Mutating a nanobody against a DUF3892 family protein

The target, a DUF3892 family protein: MSKWPDYVITAVRYDGDTIERVRVYEGDGEQLTDRQTRSRTAVMLSLFVQRDYCTAYQDGNGEWRKGADVETVDVDGTTYIRTDGNDIASDDLGELPDF

The starting binder, a nanobody (VHH): QVQLVESGGGLVQAGGSLRLSCAASGRTSSIYYTGWYRQAPGKQRELVAAIISNGNTGYGDFVKGRFTISRGNAKNTVYLQMNSLSVEDTAVYYCAALGEGDLDVDDDGDDPFKYWGQGTQVTVSS

The site centres on a helical stretch of the target that presents Thr41, Leu45, Ser46, Phe48 and Val49. Binder Tyr33, in CDR1, lies against target Leu45 and hydrogen-bonds to Ser46, while framework Leu47 and CDR2 cover target Phe48 and Val49. CDR3 meets target Thr41 and Leu45 and extends to the strand around Thr37. Numbering runs sequentially along each chain, without an antibody scheme. All structures and binding outcomes here are computed, and none is measured.

1. The first trial examines aspartate 106 to proline, in CDR3, where the aspartate rests on target Thr37 and hydrogen-bonds to it. Predicted binding is essentially unaffected, so the starting design remains the current lead. The proline lies against target Glu20 and Arg21, binder Asp104 takes up target Thr37, and the backbone of binder Leu103 bonds to target Ser39. These gains may simply offset the lost hydrogen bond.

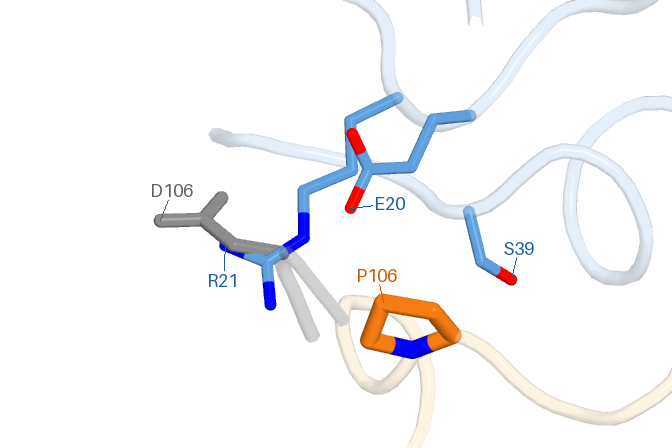
Aspartate 106 (gray) to proline (orange), with target Glu20, Arg21 and Ser39 (blue) and the earlier binder superposed on the new pose. The close-ups each come from a single predicted structure, whose polar contacts are dashed; some don't hold up in repeat predictions, and the text doesn't count them.

2. Glycine 58 to methionine adds a long side chain to CDR2, where the glycine only grazes target Phe48 and Val49. The variant is predicted to have sharply reduced affinity. No reliable binding pose emerges, so there are no new contacts to read, but methionine may be too large for the space.

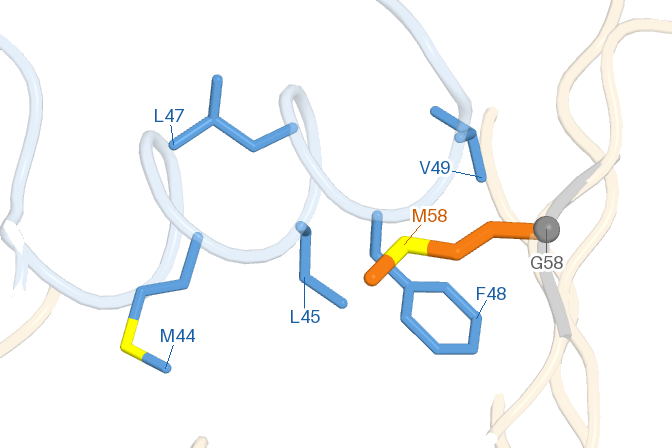
Glycine 58 to methionine, overlaid on the earlier pose, with target Met44, Leu45, Phe48 and Val49.

3. Glycine 58 to threonine puts a shorter, branched side chain at the same spot beside target Phe48 and Val49. The predicted effect on binding is strongly negative. Again the binder cannot be placed with confidence. This suggests that there is little room even for threonine, or that the backbone needs glycine's flexibility.

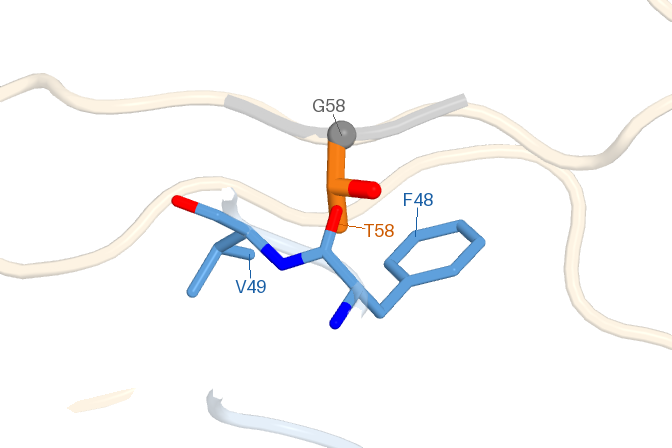
Glycine 58 to threonine, overlaid on the earlier pose, with target Phe48 and Val49.

4. Isoleucine 52 to serine replaces a hydrophobic CDR2 residue that leans on target Val49. The mutation is predicted to be favorable for binding, and this variant becomes the current lead. Ser52 makes no lasting contact itself. Binder Asn56 trades its hydrogen bond to the target Val49 backbone for packing against Val49 and Arg51, binder Tyr33 loses its bond to the target Ser46 side chain, and binder Leu103 pairs backbone to backbone with target Ser39. The smaller residue probably helps indirectly, by letting the loops settle differently.

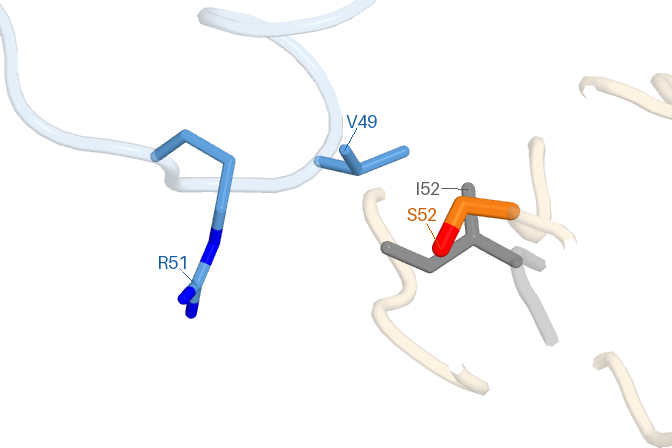
Isoleucine 52 to serine, with target Val49 and Arg51.

5. Here tyrosine 33 to tryptophan is examined. In the current lead, this CDR1 tyrosine lies across target Leu45 and Val49 and hydrogen-bonds to the Ser46 backbone. Predicted binding is greatly diminished by the mutation. No trustworthy pose results, perhaps because the larger indole cannot fit against the helix.

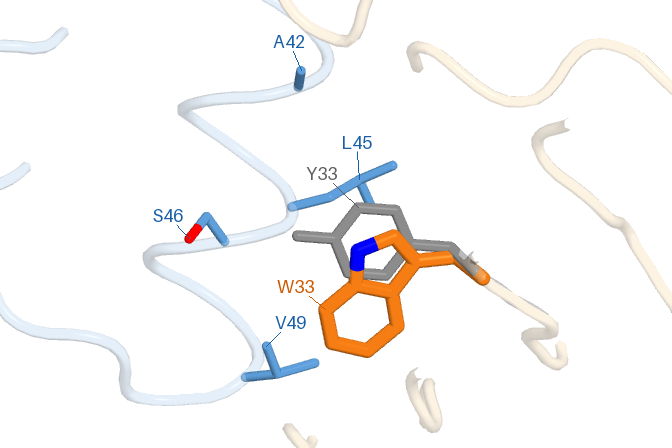
Tyrosine 33 to tryptophan, overlaid on the earlier pose, with target Ala42, Leu45, Ser46 and Val49.

6. Tyrosine 33 to isoleucine substitutes an aliphatic side chain for the residue that spans target Leu45, Ser46 and Val49. In the modelled complex, this is an affinity-reducing change. Ile33 keeps only Leu45, and binder Asp106 leaves target Glu20. New hydrogen bonds, from binder Tyr32 to target Ser46 and from binder Asn56 to the target backbone, apparently cannot make up for the tyrosine's reach and hydroxyl.

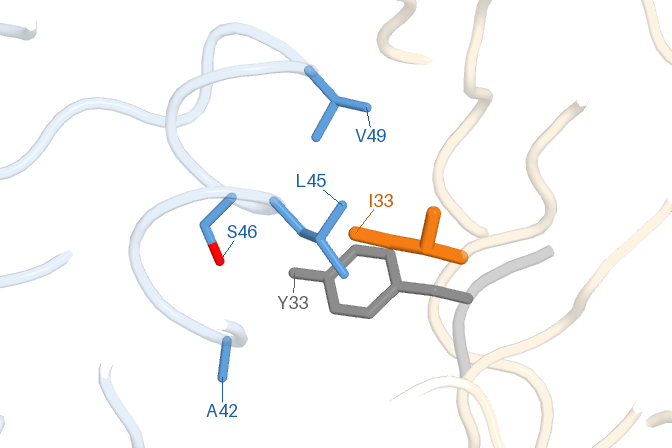
Tyrosine 33 to isoleucine, with target Ala42, Leu45, Ser46 and Val49.

7. Tyrosine 33 to valine sets a still smaller residue over the same patch of target helix. The computed effect on binding is strongly negative. Val33 scarcely reaches target Leu45 and Val49, and the binder adopts a different pose. The side chain at this position therefore seems to help set the orientation of the whole nanobody.

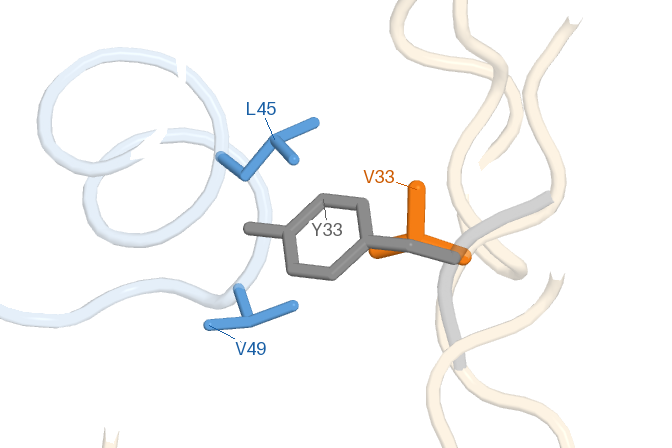
Tyrosine 33 to valine, with target Leu45 and Val49 and the earlier binder superposed on the new pose.

8. Aspartate 107 to glycine removes a CDR3 carboxylate that has no consistent partner on the target. The mutation is predicted to be neutral for binding and is not kept. Glycine finds no partner either, so in this design the side chain appears to contribute little.

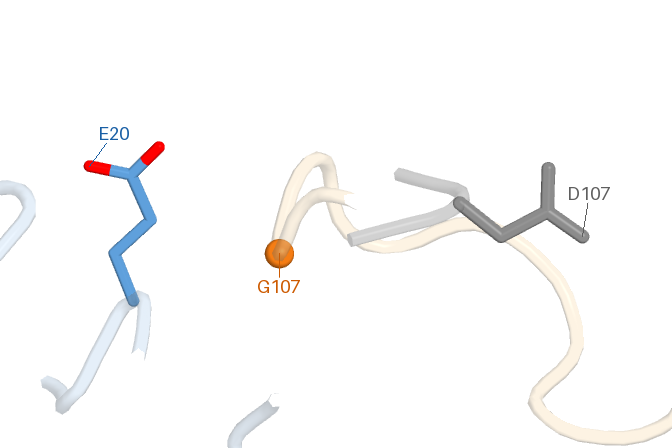
Aspartate 107 to glycine, with target Glu20 and the earlier binder superposed on the new pose.

9. This trial examines leucine 98 to serine, at a CDR3 position that only brushes target Thr41 and Leu45. Predicted binding is diminished. Ser98 has no stable contact, binder Leu103 loses its backbone pairing with target Ser39, and binder Asp106 moves off target Glu20, although binder Tyr33 regains its bond to the target Ser46 side chain. The leucine may brace CDR3, which would make it more important than its light contact suggests.

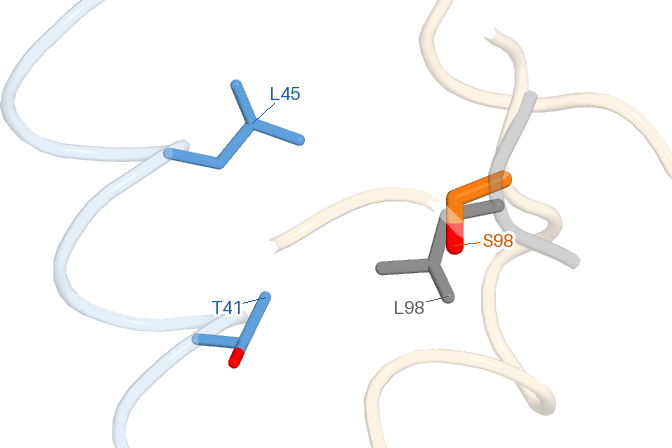
Leucine 98 to serine, with target Thr41 and Leu45.

10. Tyrosine 33 to phenylalanine keeps the ring that covers target Leu45 and Val49 and removes the hydroxyl that bonds to the Ser46 backbone. For the modelled complex, this is an affinity-reducing change. Phe33 sits against Leu45 and Ser46 without a hydrogen bond, while binder Tyr32 bonds to target Tyr7 and binder Asp107 meets target Thr41. Taken with tryptophan, isoleucine and valine, the result suggests that both the size of tyrosine and its hydroxyl matter.

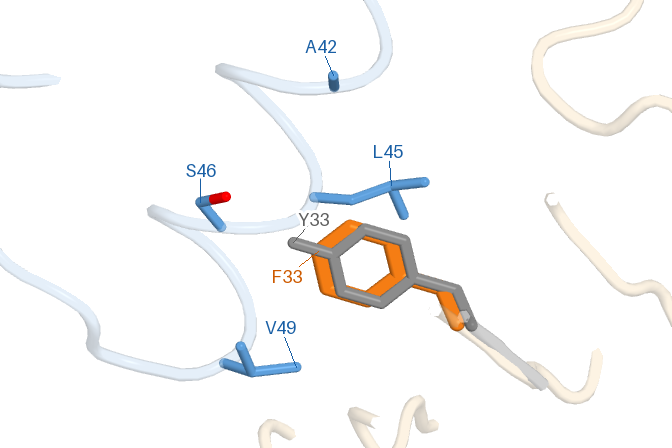
Tyrosine 33 to phenylalanine, with target Ala42, Leu45, Ser46 and Val49.

11. Glycine 58 to phenylalanine and tyrosine 59 to methionine are made together in CDR2. Both original residues lightly touch target Phe48, and the glycine also skims Val49. Their joint effect on predicted binding is strongly negative. The pose changes, with Phe58 against target Met44, Leu45 and Phe48, and Met59 making no regular contact. The two mutations cannot be separated, though crowding at position 58 would agree with the earlier trials there.

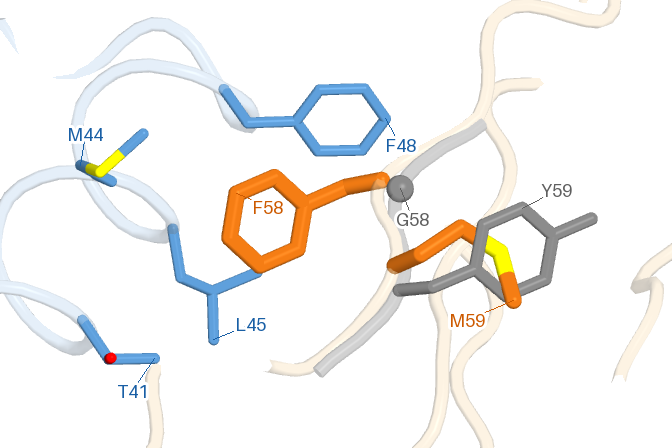
Glycine 58 to phenylalanine and tyrosine 59 to methionine, with target Thr41, Met44, Leu45 and Phe48 and the earlier binder superposed on the new pose.

12. Aspartate 106 to proline is now made in the Ser52 background, where the aspartate lies against target Glu20, bringing negative charges close together. The mutation is predicted to be favorable for binding and joins Ser52 in the current lead. Proline keeps the Glu20 contact without the charge, and may also stiffen the loop. Context probably explains the difference from trial 1: there proline displaced a hydrogen bond, whereas here it relieves a repulsion.

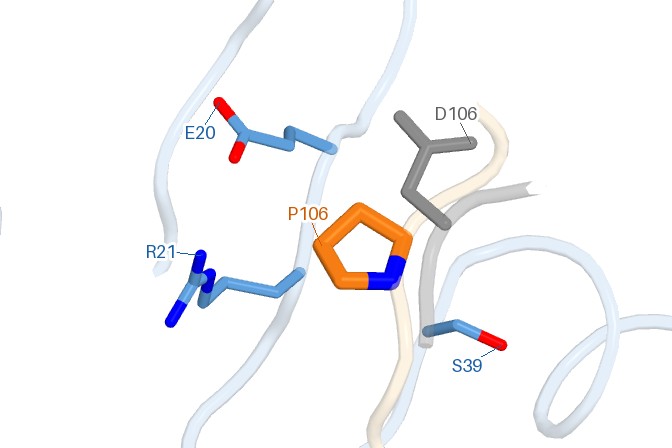
Aspartate 106 to proline, with target Glu20, Arg21 and Ser39.

13. Here aspartate 104 to valine is examined, at a CDR3 residue resting on target Thr37. Modelled binding is diminished. Valine still meets Thr37, and binder Pro112 loses target Thr41, while binder Tyr33 gains a hydrogen bond to target Ser46 and binder Leu98 closes on target Leu45. These mixed shifts do not clearly explain the loss, though a branched hydrophobic residue may be ill suited to this polar strand.

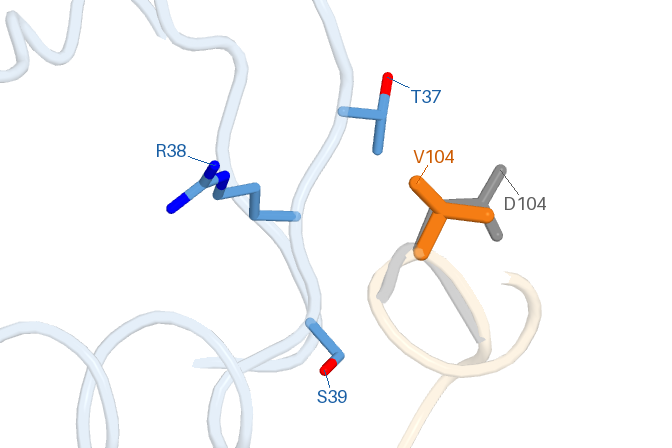
Aspartate 104 to valine, with target Thr37, Arg38 and Ser39.

14. Alanine 50 to glycine removes the CDR2 methyl group that sits against target Phe48. The variant is predicted to have much lower affinity, and it yields no dependable pose. The methyl may fill a small gap beside the aromatic ring, and glycine could also loosen the binder's local backbone.

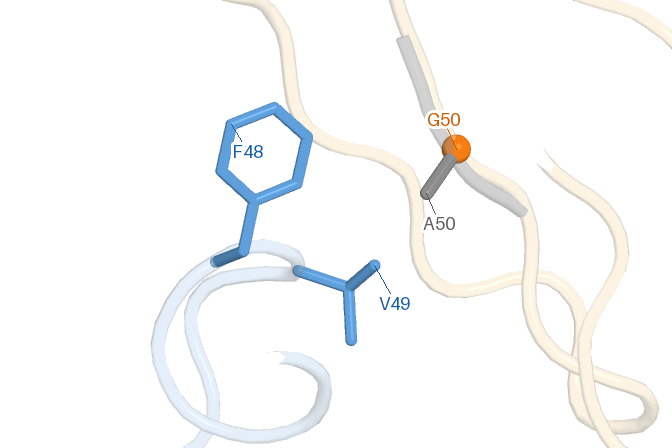
Alanine 50 to glycine, overlaid on the earlier pose, with target Phe48 and Val49.

15. Aspartate 104 to glutamate lengthens the side chain on target Thr37 while keeping its charge. The predicted effect on binding is neutral, and the current lead keeps aspartate. Glutamate holds the same contact, and binder Pro106 additionally reaches target Arg21. Set beside the valine result, this suggests that charge or polarity matters more here than exact length.

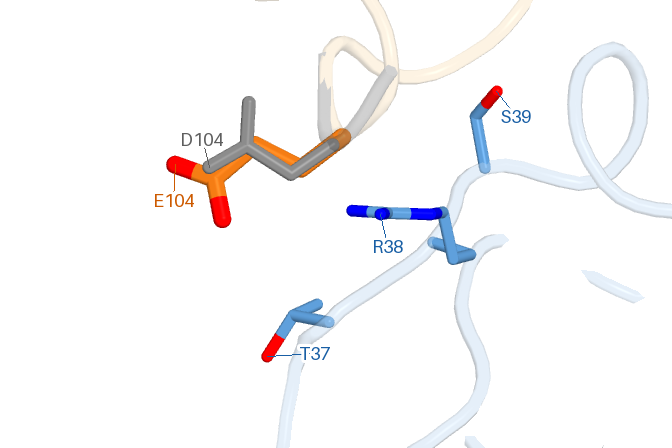
Aspartate 104 to glutamate, with target Thr37, Arg38 and Ser39.

16. Asparagine 56 to arginine, in CDR2, comes with phenylalanine 113 to methionine, in CDR3. The asparagine lies against target Val49 and Arg51, and the phenylalanine against target Leu45. The pair is predicted to be favorable for binding, and both enter the current lead. Arg56 keeps the packing and adds hydrogen bonds to the backbone of target Val49 and Gln50, despite the nearby positive charge of Arg51. Met113 stays on target Leu45, now joined by binder Leu98, and binder Pro112 exchanges packing on target Thr41 for a backbone hydrogen bond. The gain could come from arginine's bonds, from a flexible methionine fitting better around Leu45, or from both.

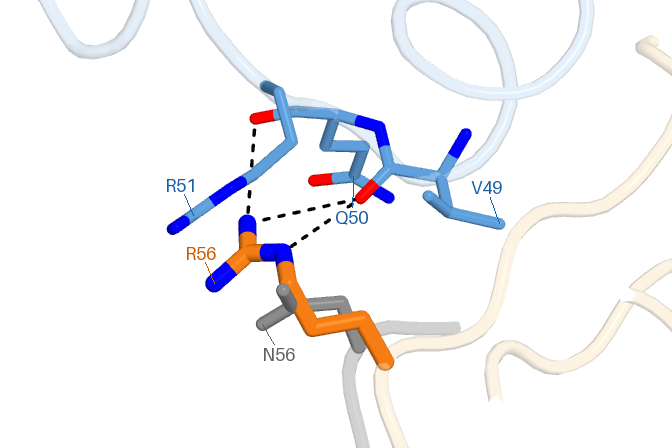
Asparagine 56 to arginine, with target Val49, Gln50 and Arg51.

17. This trial examines alanine 50 to phenylalanine together with proline 112 to histidine. The CDR2 alanine contacts target Phe48, and the backbone of the CDR3 proline bonds to target Thr41. Predicted binding is greatly diminished, and the binder's placement is uncertain. Phenylalanine might collide with Phe48, or histidine might reshape CDR3, but the trial cannot tell these apart.

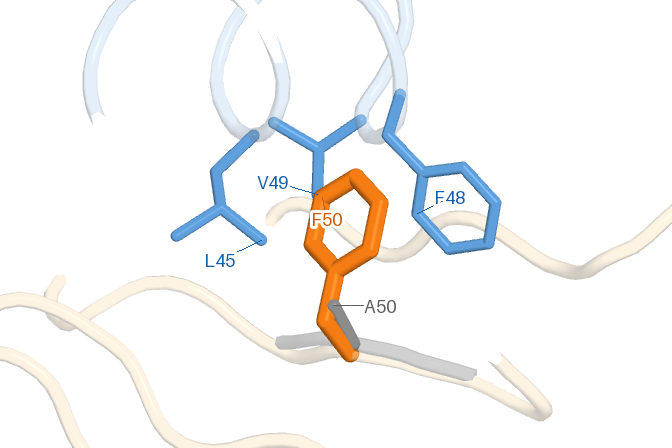
Alanine 50 to phenylalanine, overlaid on the earlier pose, with target Leu45, Phe48 and Val49.

The best design is the lead from trial 16, carrying isoleucine 52 to serine, asparagine 56 to arginine, aspartate 106 to proline and phenylalanine 113 to methionine. It is predicted to bind far better than the starting nanobody, and its interface is modelled with confidence.

Its sequence: QVQLVESGGGLVQAGGSLRLSCAASGRTSSIYYTGWYRQAPGKQRELVAAISSNGRTGYGDFVKGRFTISRGNAKNTVYLQMNSLSVEDTAVYYCAALGEGDLDVPDDGDDPMKYWGQGTQVTVSS

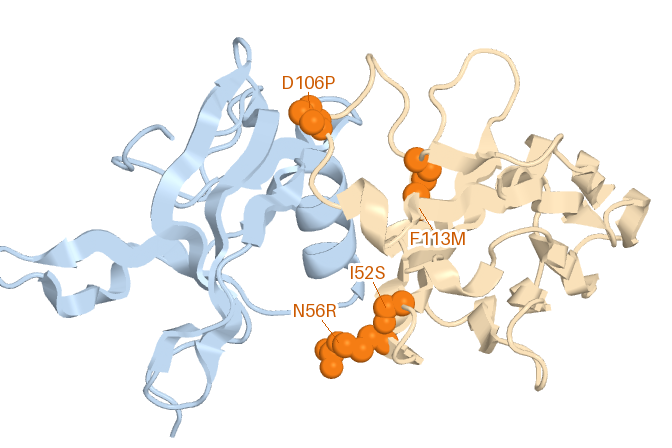
The whole final complex, with the target pale blue, the binder pale orange and the side chains that differ from the start as orange spheres.

The predictions favor a binder that fits closely around the hydrophobic face formed by target Leu45, Phe48 and Val49. At binder position 33 they prefer tyrosine to every replacement tried, probably for its ring size and hydroxyl. Around target Phe48, where binder Leu47 also sits, they favor keeping the small Ala50 and Gly58. Target Leu45 is suited by hydrophobic partners at binder positions 98 and 113. A small serine is preferred to isoleucine at 52, and Arg56, tested only together with Met113, reaches the target backbone at the end of the helix.

Along the neighboring polar strands, the predictions favor a CDR3 that pairs the Leu103 backbone with target Ser39, keeps an acidic residue at 104 beside target Thr37, and offers an uncharged proline at 106 to target Glu20. In the final model, target Thr41 is hydrogen-bonded by the binder's Pro112 backbone and by Asp107, although that aspartate was dispensable in an earlier lead. The changes they disfavor are added bulk at 58, removal of the methyl at 50, replacement of Tyr33, a small polar residue at 98, valine at 104, and the combination of Phe50 with His112.